Q: What stands out on this target is a phenylalanine in a surface loop, followed directly by a proline. The protein is a toxin of the RelE/ParE family, from type II toxin-antitoxin systems, found in Bacteroidia; the sequence may be one domain of it. The binder is a minibinder of 79 residues.
Target sequence: MRYKVKWTLSAQNDFDLITDYLLENWSDSVLQKFIEITEASIQQIIRFPTLFPIIYKKERVRKCVLTKQNTLYYKIKDSEIQILRIFDTRLNPSKLQF
Starting binder: MKKSKEEKKKEKKEEYAKVVRAARAELLALYNEKKIKLDPSELFFLINIFDSNIENYDEEDEEDVMKSIGEVFKFLLSQ

Predicted structure:
């Protein structure tokens, strides 16, 4: 069974803010590395959707560490993998909301 | 002689942790014996996932996690 990946508006906004930050403050190669890591990690989530631990039990949200600075949060609902948030400790150390 | 609900939950968590630690040890053994294709960064990625699952035990998710761990080994050994 194959899962469809769906990005929430919050997750897309998180991703856009991180990529803008990397391009503006680092380089295109750092940006491309982040994009590649994110894509590879999502492919691992698709392959092994329940391998990553639940960190918020009530919401059934799972945590996937992307880099030292970036963590992806997702949940499984029906046949979808829903990307909920991508946090960057440099940009947004604030409260996690889903 | 009846165990409390809390004692049963603690026992399940400890048994789960033992199984995940055994899987972690097996992964390292296969890697060190060069029986699987895995670079060091991929190894550390998997080790961190196993450690995180020990730290974040969820009784309702236990079966799905164990199944996923089995699928990982099946994939690695089929390469």
């Amino acid at each position: 069974m194959r899962y469809k990946v769906k990005w929430t508006l919050s997750a897309q906004n998180d991703f856009d803010l991180i990529t803008d930050y990397l391009l503006e403050n680092w380089s295109d190669s750092v940006l491309q590395k982040f994009i590649e890591i994110t894509e590879a990690s999502i492919q691992q989530i698709i392959r092994f959707p329940t391998l990553f631990p639940i960190i918020y039990k009530k919401e059934r949200v799972r945590k996937c560490v992307l880099t030292k600075q970036n963590t992806l949060y997702y949940k499984i609902k029906d046949s979808e993998i829903q990307i909920l948030r991508i946090f960057d400790t440099r940009l947004n150390p604030s409260k996690l909301q889903f | 002689m009846k165990k409390s609900k809390e004692e049963k939950k603690k026992e399940k968590k400890e048994e789960y942790a033992k199984v995940v630690r055994a899987a972690r040890a097996e992964l390292l053994a296969l890697y060190n014996e060069k029986k699987i294709k895995l670079d060091p960064s991929e190894l550390f990625f998997l080790i961190n996932i196993f450690d995180s699952n020990i730290e974040n035990y969820d009784e309702e998710d236990e079966e799905d996690v164990m199944k996923s761990i089995g699928e990982v080994f099946k994939f690695l050994l089929s390469q």
What does the start do around that phenylalanine?

A: The phenylalanine is F52 of the target, and the proline is P53. The binder's F45 and I49, on its second helix, both press against F52, while S52 and N53 further along that helix meet P53. The third helix covers the target's F48, T50 and L51, with V72 touching F48 and L51. Near the loop between the two helices, the binder's D58, E60 and D61 face the target's basic residues R60 and R62. All of this, structures and binding outcomes alike, is calculated; nothing here has been measured.

Q: Begin with V72, on helix 3. If we swap in the V72D variant, does the binder hold onto the target any differently?

A: Yes, it is predicted to hold less well than the parent, so V72 stays. The valine lies against the target's F48 and L51, two nonpolar side chains. For the aspartate, the model finds no dependable position. The likely reason is that a charged group is poorly suited to such greasy neighbors.

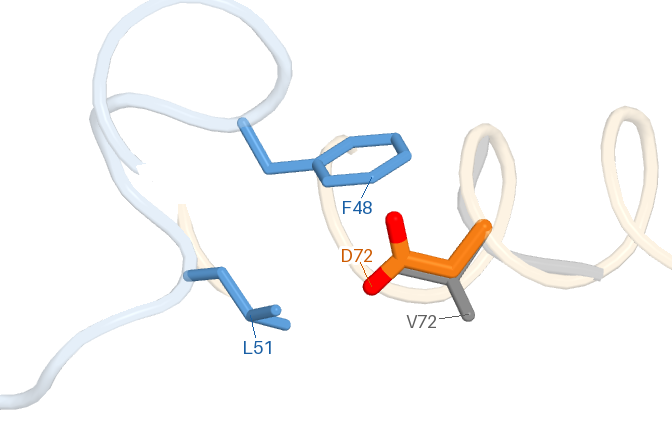
Close-up of V72D near the target's F48 and L51, with the old side chain in gray, the new one in orange and the target's residues in blue. These views use one predicted model apiece and draw its polar contacts as dashes; a bond that most other predictions lack is treated as absent in the text.

Q: Now D58, in the loop before helix 3. Is binding gained or reduced with D58E?

A: Reduced, according to the prediction, and the parent keeps D58. The aspartate forms a salt bridge with the target's R60. Glutamate carries the same negative charge on a longer side chain, yet its placement can't be trusted in the model. Charge alone therefore seems not to be enough here; the extra length may be what hurts.

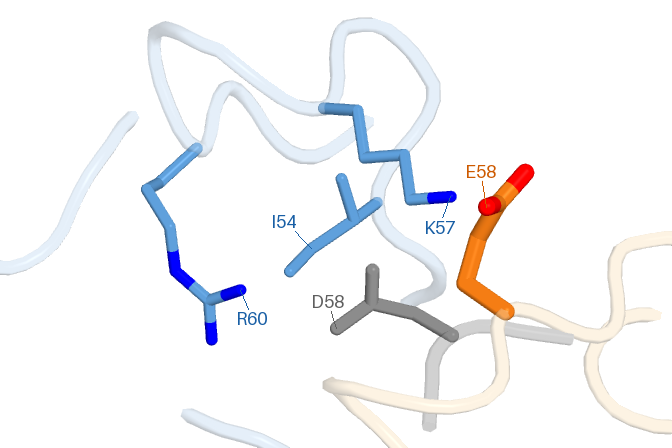
Close-up of D58E with the target's I54, K57 and R60.

Q: Staying at that position, does D58P weaken or strengthen the binder's grip on the target?

A: It weakens it, by prediction, and D58 remains in the parent. Proline has no charge, so it can't replace the salt bridge to the target's R60, which probably accounts for at least part of the loss. The model gives no reliable view of how the proline sits.

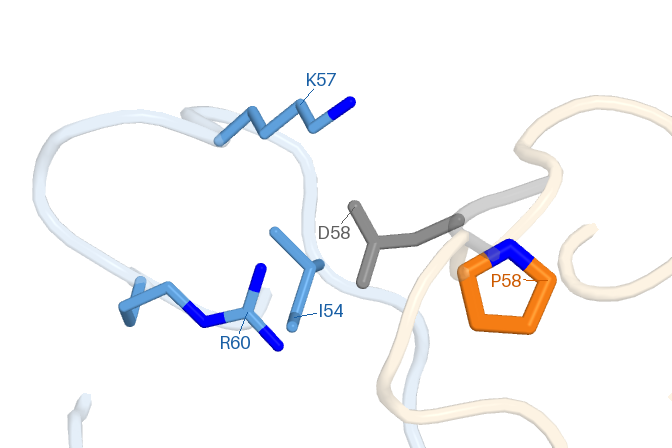
Close-up of D58P with the target's I54, K57 and R60.

Q: Next is D64, on helix 3. Where does the D64E variant stand relative to the parent in binding the target?

A: Level with it, as far as the computation can tell, and the edit isn't carried forward. D64 touches the target's T50 and hydrogen-bonds to it through the binder's own backbone. E64 does both as well. Since that bond doesn't depend on the side chain, it makes sense that the swap changes little.

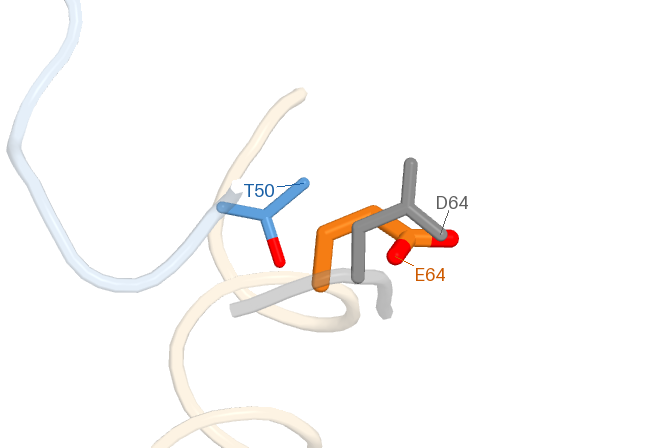
Close-up of D64E beside the target's T50.

Q: Two edits together: S52M on helix 2 and I69P on helix 3. With S52M/I69P, is binding to the target tightened or loosened?

A: Loosened, by the look of the prediction, so neither edit is kept. S52 rests against the target's P53, and I69 makes only slight contact with L51. Neither replacement has a pose worth reading. Proline tends to disrupt helices, which may matter at position 69, but the trial can't divide the blame between the two.

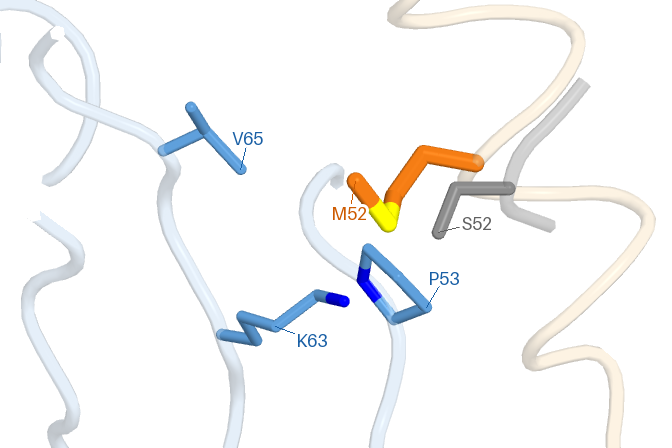
Close-up of S52M with the target's P53, K63 and V65.

Q: I49 is one of the residues against F52. Would I49T strengthen how the binder grips the target?

A: Yes, the modelled binding improves, and T49 enters the parent. The threonine still touches both the target's L51 and F52, as the isoleucine did, although it is more polar. Elsewhere, the binder's F45 now reaches C64 and its E60 meets K57. Those added contacts may explain the gain, since the ones at position 49 itself are unchanged in kind.

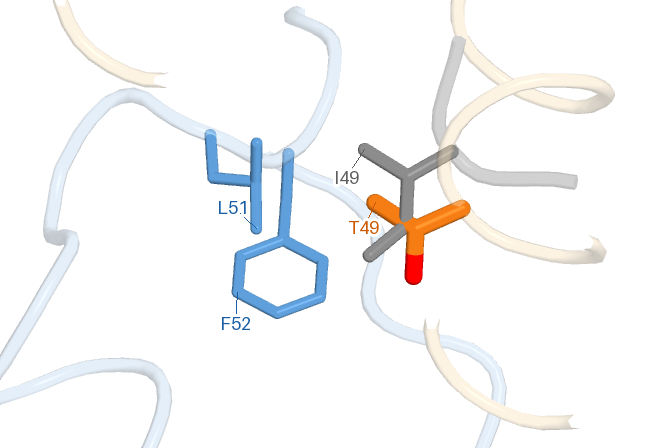
Close-up of I49T with the target's L51 and F52.

Q: Another pair: N56D in the loop and F75L towards the end of helix 3. If we swap in the N56D/F75L variant, does the binder hold on any differently?

A: Yes, it loses hold badly in the prediction, and the parent is unchanged. N56 touches the target's P53 and I55, while F75 lies along R47 and F48. Both new side chains lack a believable placement. Leucine has no aromatic ring to set against F48, which could contribute, but the two edits can't be told apart here.

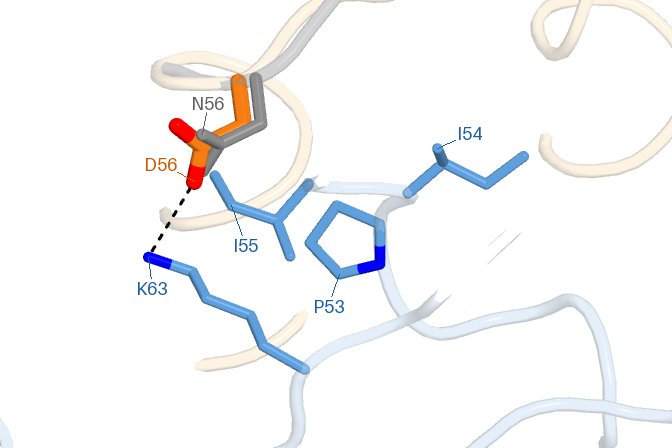
Close-up of N56D with the target's P53, I54, I55 and K63.

Q: Back to position 72, this time with a nonpolar replacement. Is binding gained or reduced with V72I?

A: Reduced, and by a wide margin in the prediction; V72 stays. The valine's contacts are with the target's F48 and L51, and the isoleucine has no clear pose to compare. Polarity can't be the problem, as both side chains are greasy. Isoleucine is slightly larger, but the contacts don't show whether that is the cause.

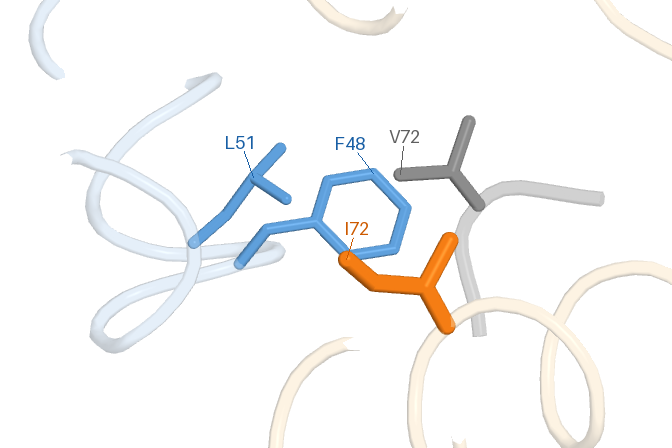
Close-up of V72I with the target's F48 and L51.

Q: Then F50S on helix 2, joined by N56R in the loop. Does F50S/N56R weaken or strengthen the grip on the target?

A: It weakens it greatly, by prediction, and both edits are dropped. F50 only grazes the target's L51, whereas N56 touches P53 and I55. Neither new side chain is placed with any certainty. Arginine brings positive charge to a region already holding the target's K57, R60 and K63, a possible drawback, though the loss may equally come from F50S.

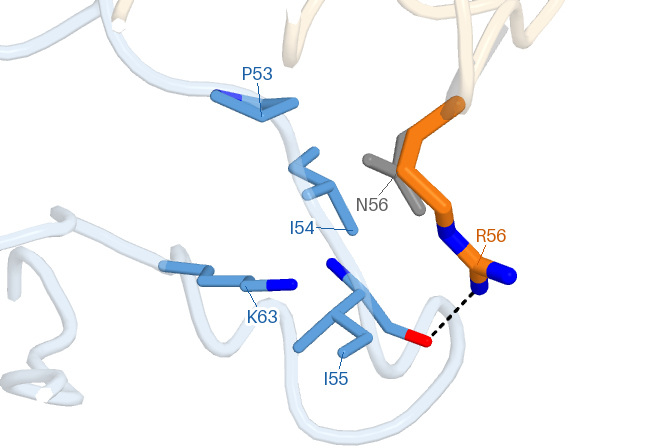
Close-up of N56R with the target's P53, I54, I55 and K63.

Q: One more at position 72. Where does V72L stand relative to the parent in binding the target?

A: Ahead of it, the prediction says, and L72 joins the parent. Leucine touches the same two target residues as valine, F48 and L51. It is the same size as isoleucine but branches differently, so side-chain shape, beyond size or greasiness, seems to matter at this spot.

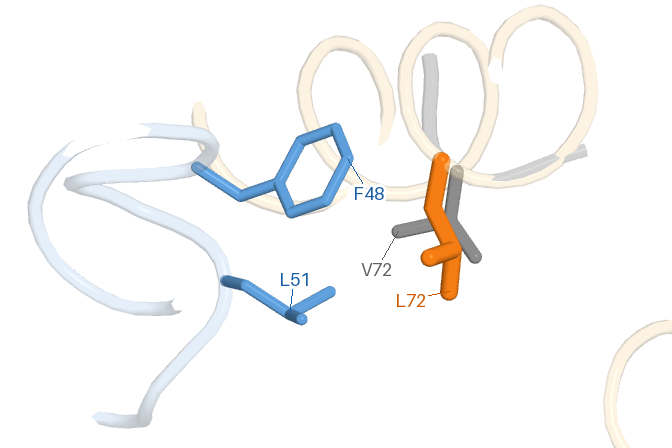
Close-up of V72L with the target's F48 and L51.

Q: Now N53V near the end of helix 2, with N56Y in the loop after it. With N53V/N56Y, is binding tightened or loosened?

A: Loosened, in the model's estimate, and both asparagines stay. Y56 keeps the contacts with the target's P53 and I55, and adds contact and a hydrogen bond with K63. Against that, N53's side chain hydrogen-bonds to the backbone of L51, and V53 has no polar group to do so; it just grazes L51 and P53. The binder's L72 also loses L51. The missing hydrogen bond is a plausible cause, though the edits weren't tried apart.

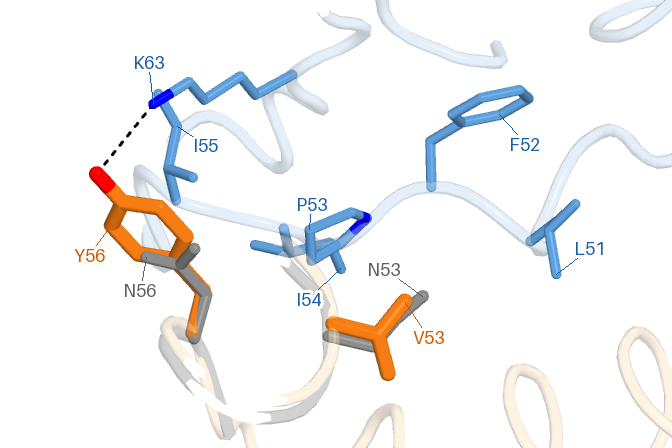
Close-up of N56Y and N53V with the target's L51, F52, P53, I54, I55 and K63.

Q: I36V, in a loop, comes with S68A on helix 3. Would I36V/S68A strengthen how the binder grips the target?

A: Yes, binding is predicted to be stronger, and both edits are carried forward. Position 36 has no lasting contact with the target before or after. S68 hydrogen-bonds to the target's T50 and to the backbone of L51; A68 gives up both bonds but still touches both residues. The binder's D58 also gains contact with I54. Nonpolar alanine may suit L51, yet the contacts don't fully explain a gain that costs two hydrogen bonds.

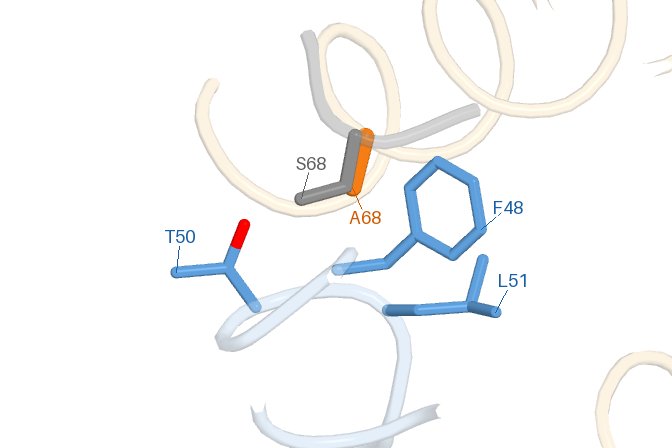
Close-up of S68A with the target's F48, T50 and L51.

Q: Two neighbors on helix 2: S52A and N53G. If we swap in S52A/N53G, does the binder hold on any differently?

A: Yes, its predicted hold is far poorer, so the parent keeps S52 and N53. A52 still rests on the target's P53. G53 scarcely meets P53 and loses the hydrogen bond to the backbone of L51, because glycine has no side chain to make it. The binder's E60 also loses its contact and salt bridge with K57. The loss at 53 is the likelier culprit, but the pair was tested only together.

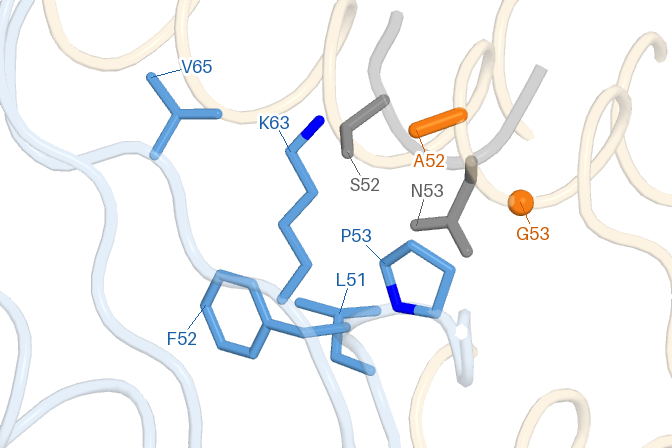
Close-up of N53G and S52A with the target's L51, F52, P53, K63 and V65.

Q: The binder has its own V65, on helix 3. Is binding gained or reduced with V65T?

A: Neither; the computed binding is about the same, and the binder's V65 stays. That valine only brushes the target's T50, L51 and R62, while T65 hydrogen-bonds to the backbone of T50. Elsewhere, the binder's E60 loses its salt bridge with K57 and D61 loses one with R60, and K9 comes near K57, like charge facing like. The new bond and these losses may roughly cancel.

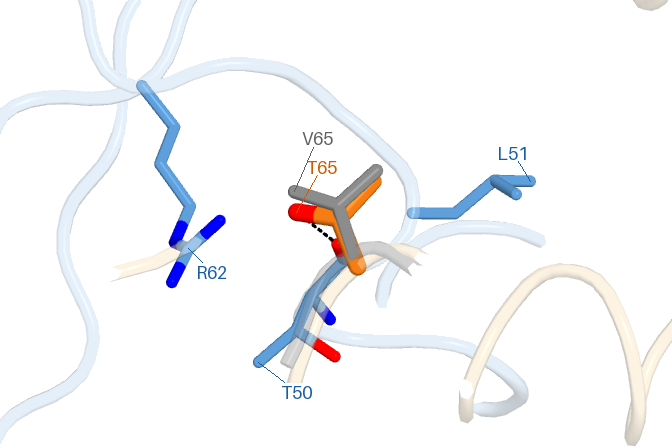
Close-up of V65T with the target's T50, L51 and R62.

Q: F45V on helix 2 arrives with E60D at the start of helix 3. Does F45V/E60D weaken or strengthen the grip on the target?

A: It strengthens it, by prediction, and both edits enter the parent. F45 touches the target's S41, Q44, F52 and C64; V45 keeps F52 and meets I37 and L66 instead. D60 retains the salt bridge with K57. The binder's F44 now reaches the target's V65 and L66, and its S41 reaches I37. A few contacts from N56, D58 and A68 are lost. The smaller nonpolar valine appears to suit this greasy patch, though E60D may share the credit.

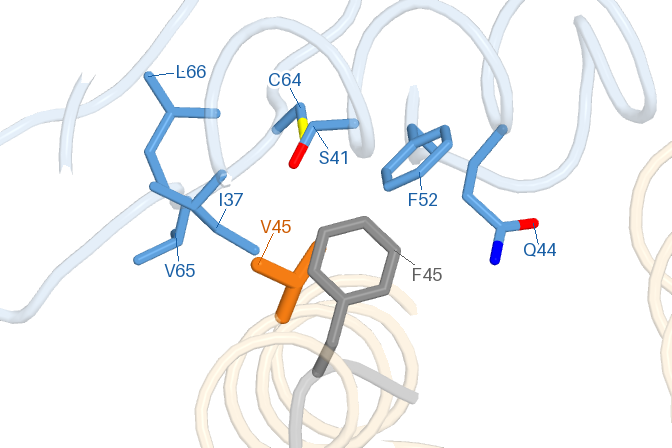
Close-up of F45V with the target's I37, S41, Q44, F52, C64, V65 and L66.

Q: Last, K13 on helix 1. Where does K13A stand relative to the parent in binding the target?

A: Level with it, the prediction suggests, and K13 is retained. Neither the lysine nor the alanine has a steady contact with the target, so removing the charge there would be expected to matter little.

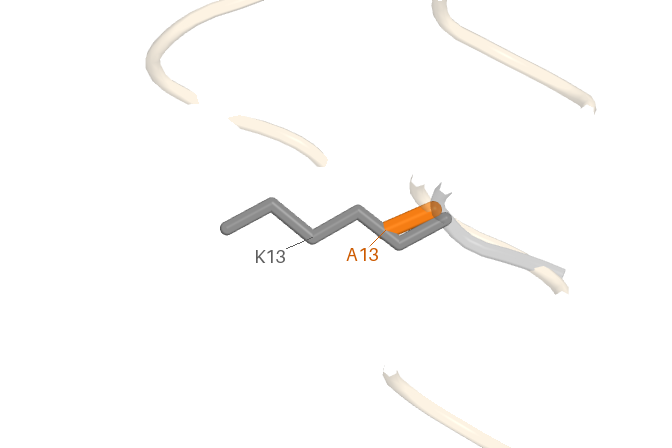
Close-up of K13A, with no target residue close enough to be drawn.

Q: Which design is best overall, then?

A: The parent as it stands after F45V/E60D. It carries I36V, F45V, I49T, E60D, S68A and V72L, and it is predicted to bind far better than the start.
Final binder: MKKSKEEKKKEKKEEYAKVVRAARAELLALYNEKKVKLDPSELFVLINTFDSNIENYDEDDEEDVMKAIGELFKFLLSQ

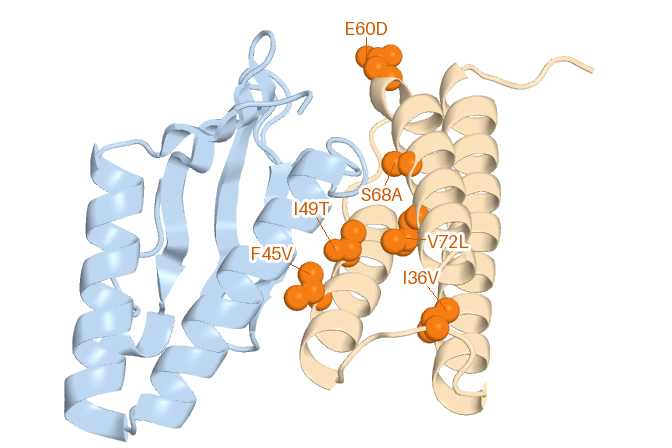
The whole final complex, with the target in pale blue, the binder in pale orange and the side chains that differ from the start as orange spheres.

Q: What does this target want from a binder?

A: The predictions favor a nonpolar surface with a few well-placed polar and acidic groups. On helix 2, F44 and V45 cover the target's I37, F52, V65 and L66, and T49 sits against L51 and F52, where threonine does better than isoleucine. N53 is best left as asparagine, for its hydrogen bond to the backbone of L51; both replacements lose, though each came with another edit. S52 and N56 also look best unchanged, with the same caution.

On helix 3, position 72 wants leucine against F48 and L51: aspartate and isoleucine both fall short of valine, and leucine surpasses it. A68 fits beside L51, though its gain came together with I36V. F75 lies along R47 and F48, and its one replacement by leucine fails in company with N56D. Positions 64 and 65 are more forgiving, at least to glutamate and threonine respectively.

Facing the target's basic K57 and R62, the binder needs acids: D58, D60 and D61 all form salt bridges in the final model. At 58, aspartate is favored over both glutamate and proline. What to avoid is charge against F48 and L51, loss of the side chain at 53, and the assumption that a similar residue will do, since V72I and D58E are both conservative changes and both are predicted to cost binding.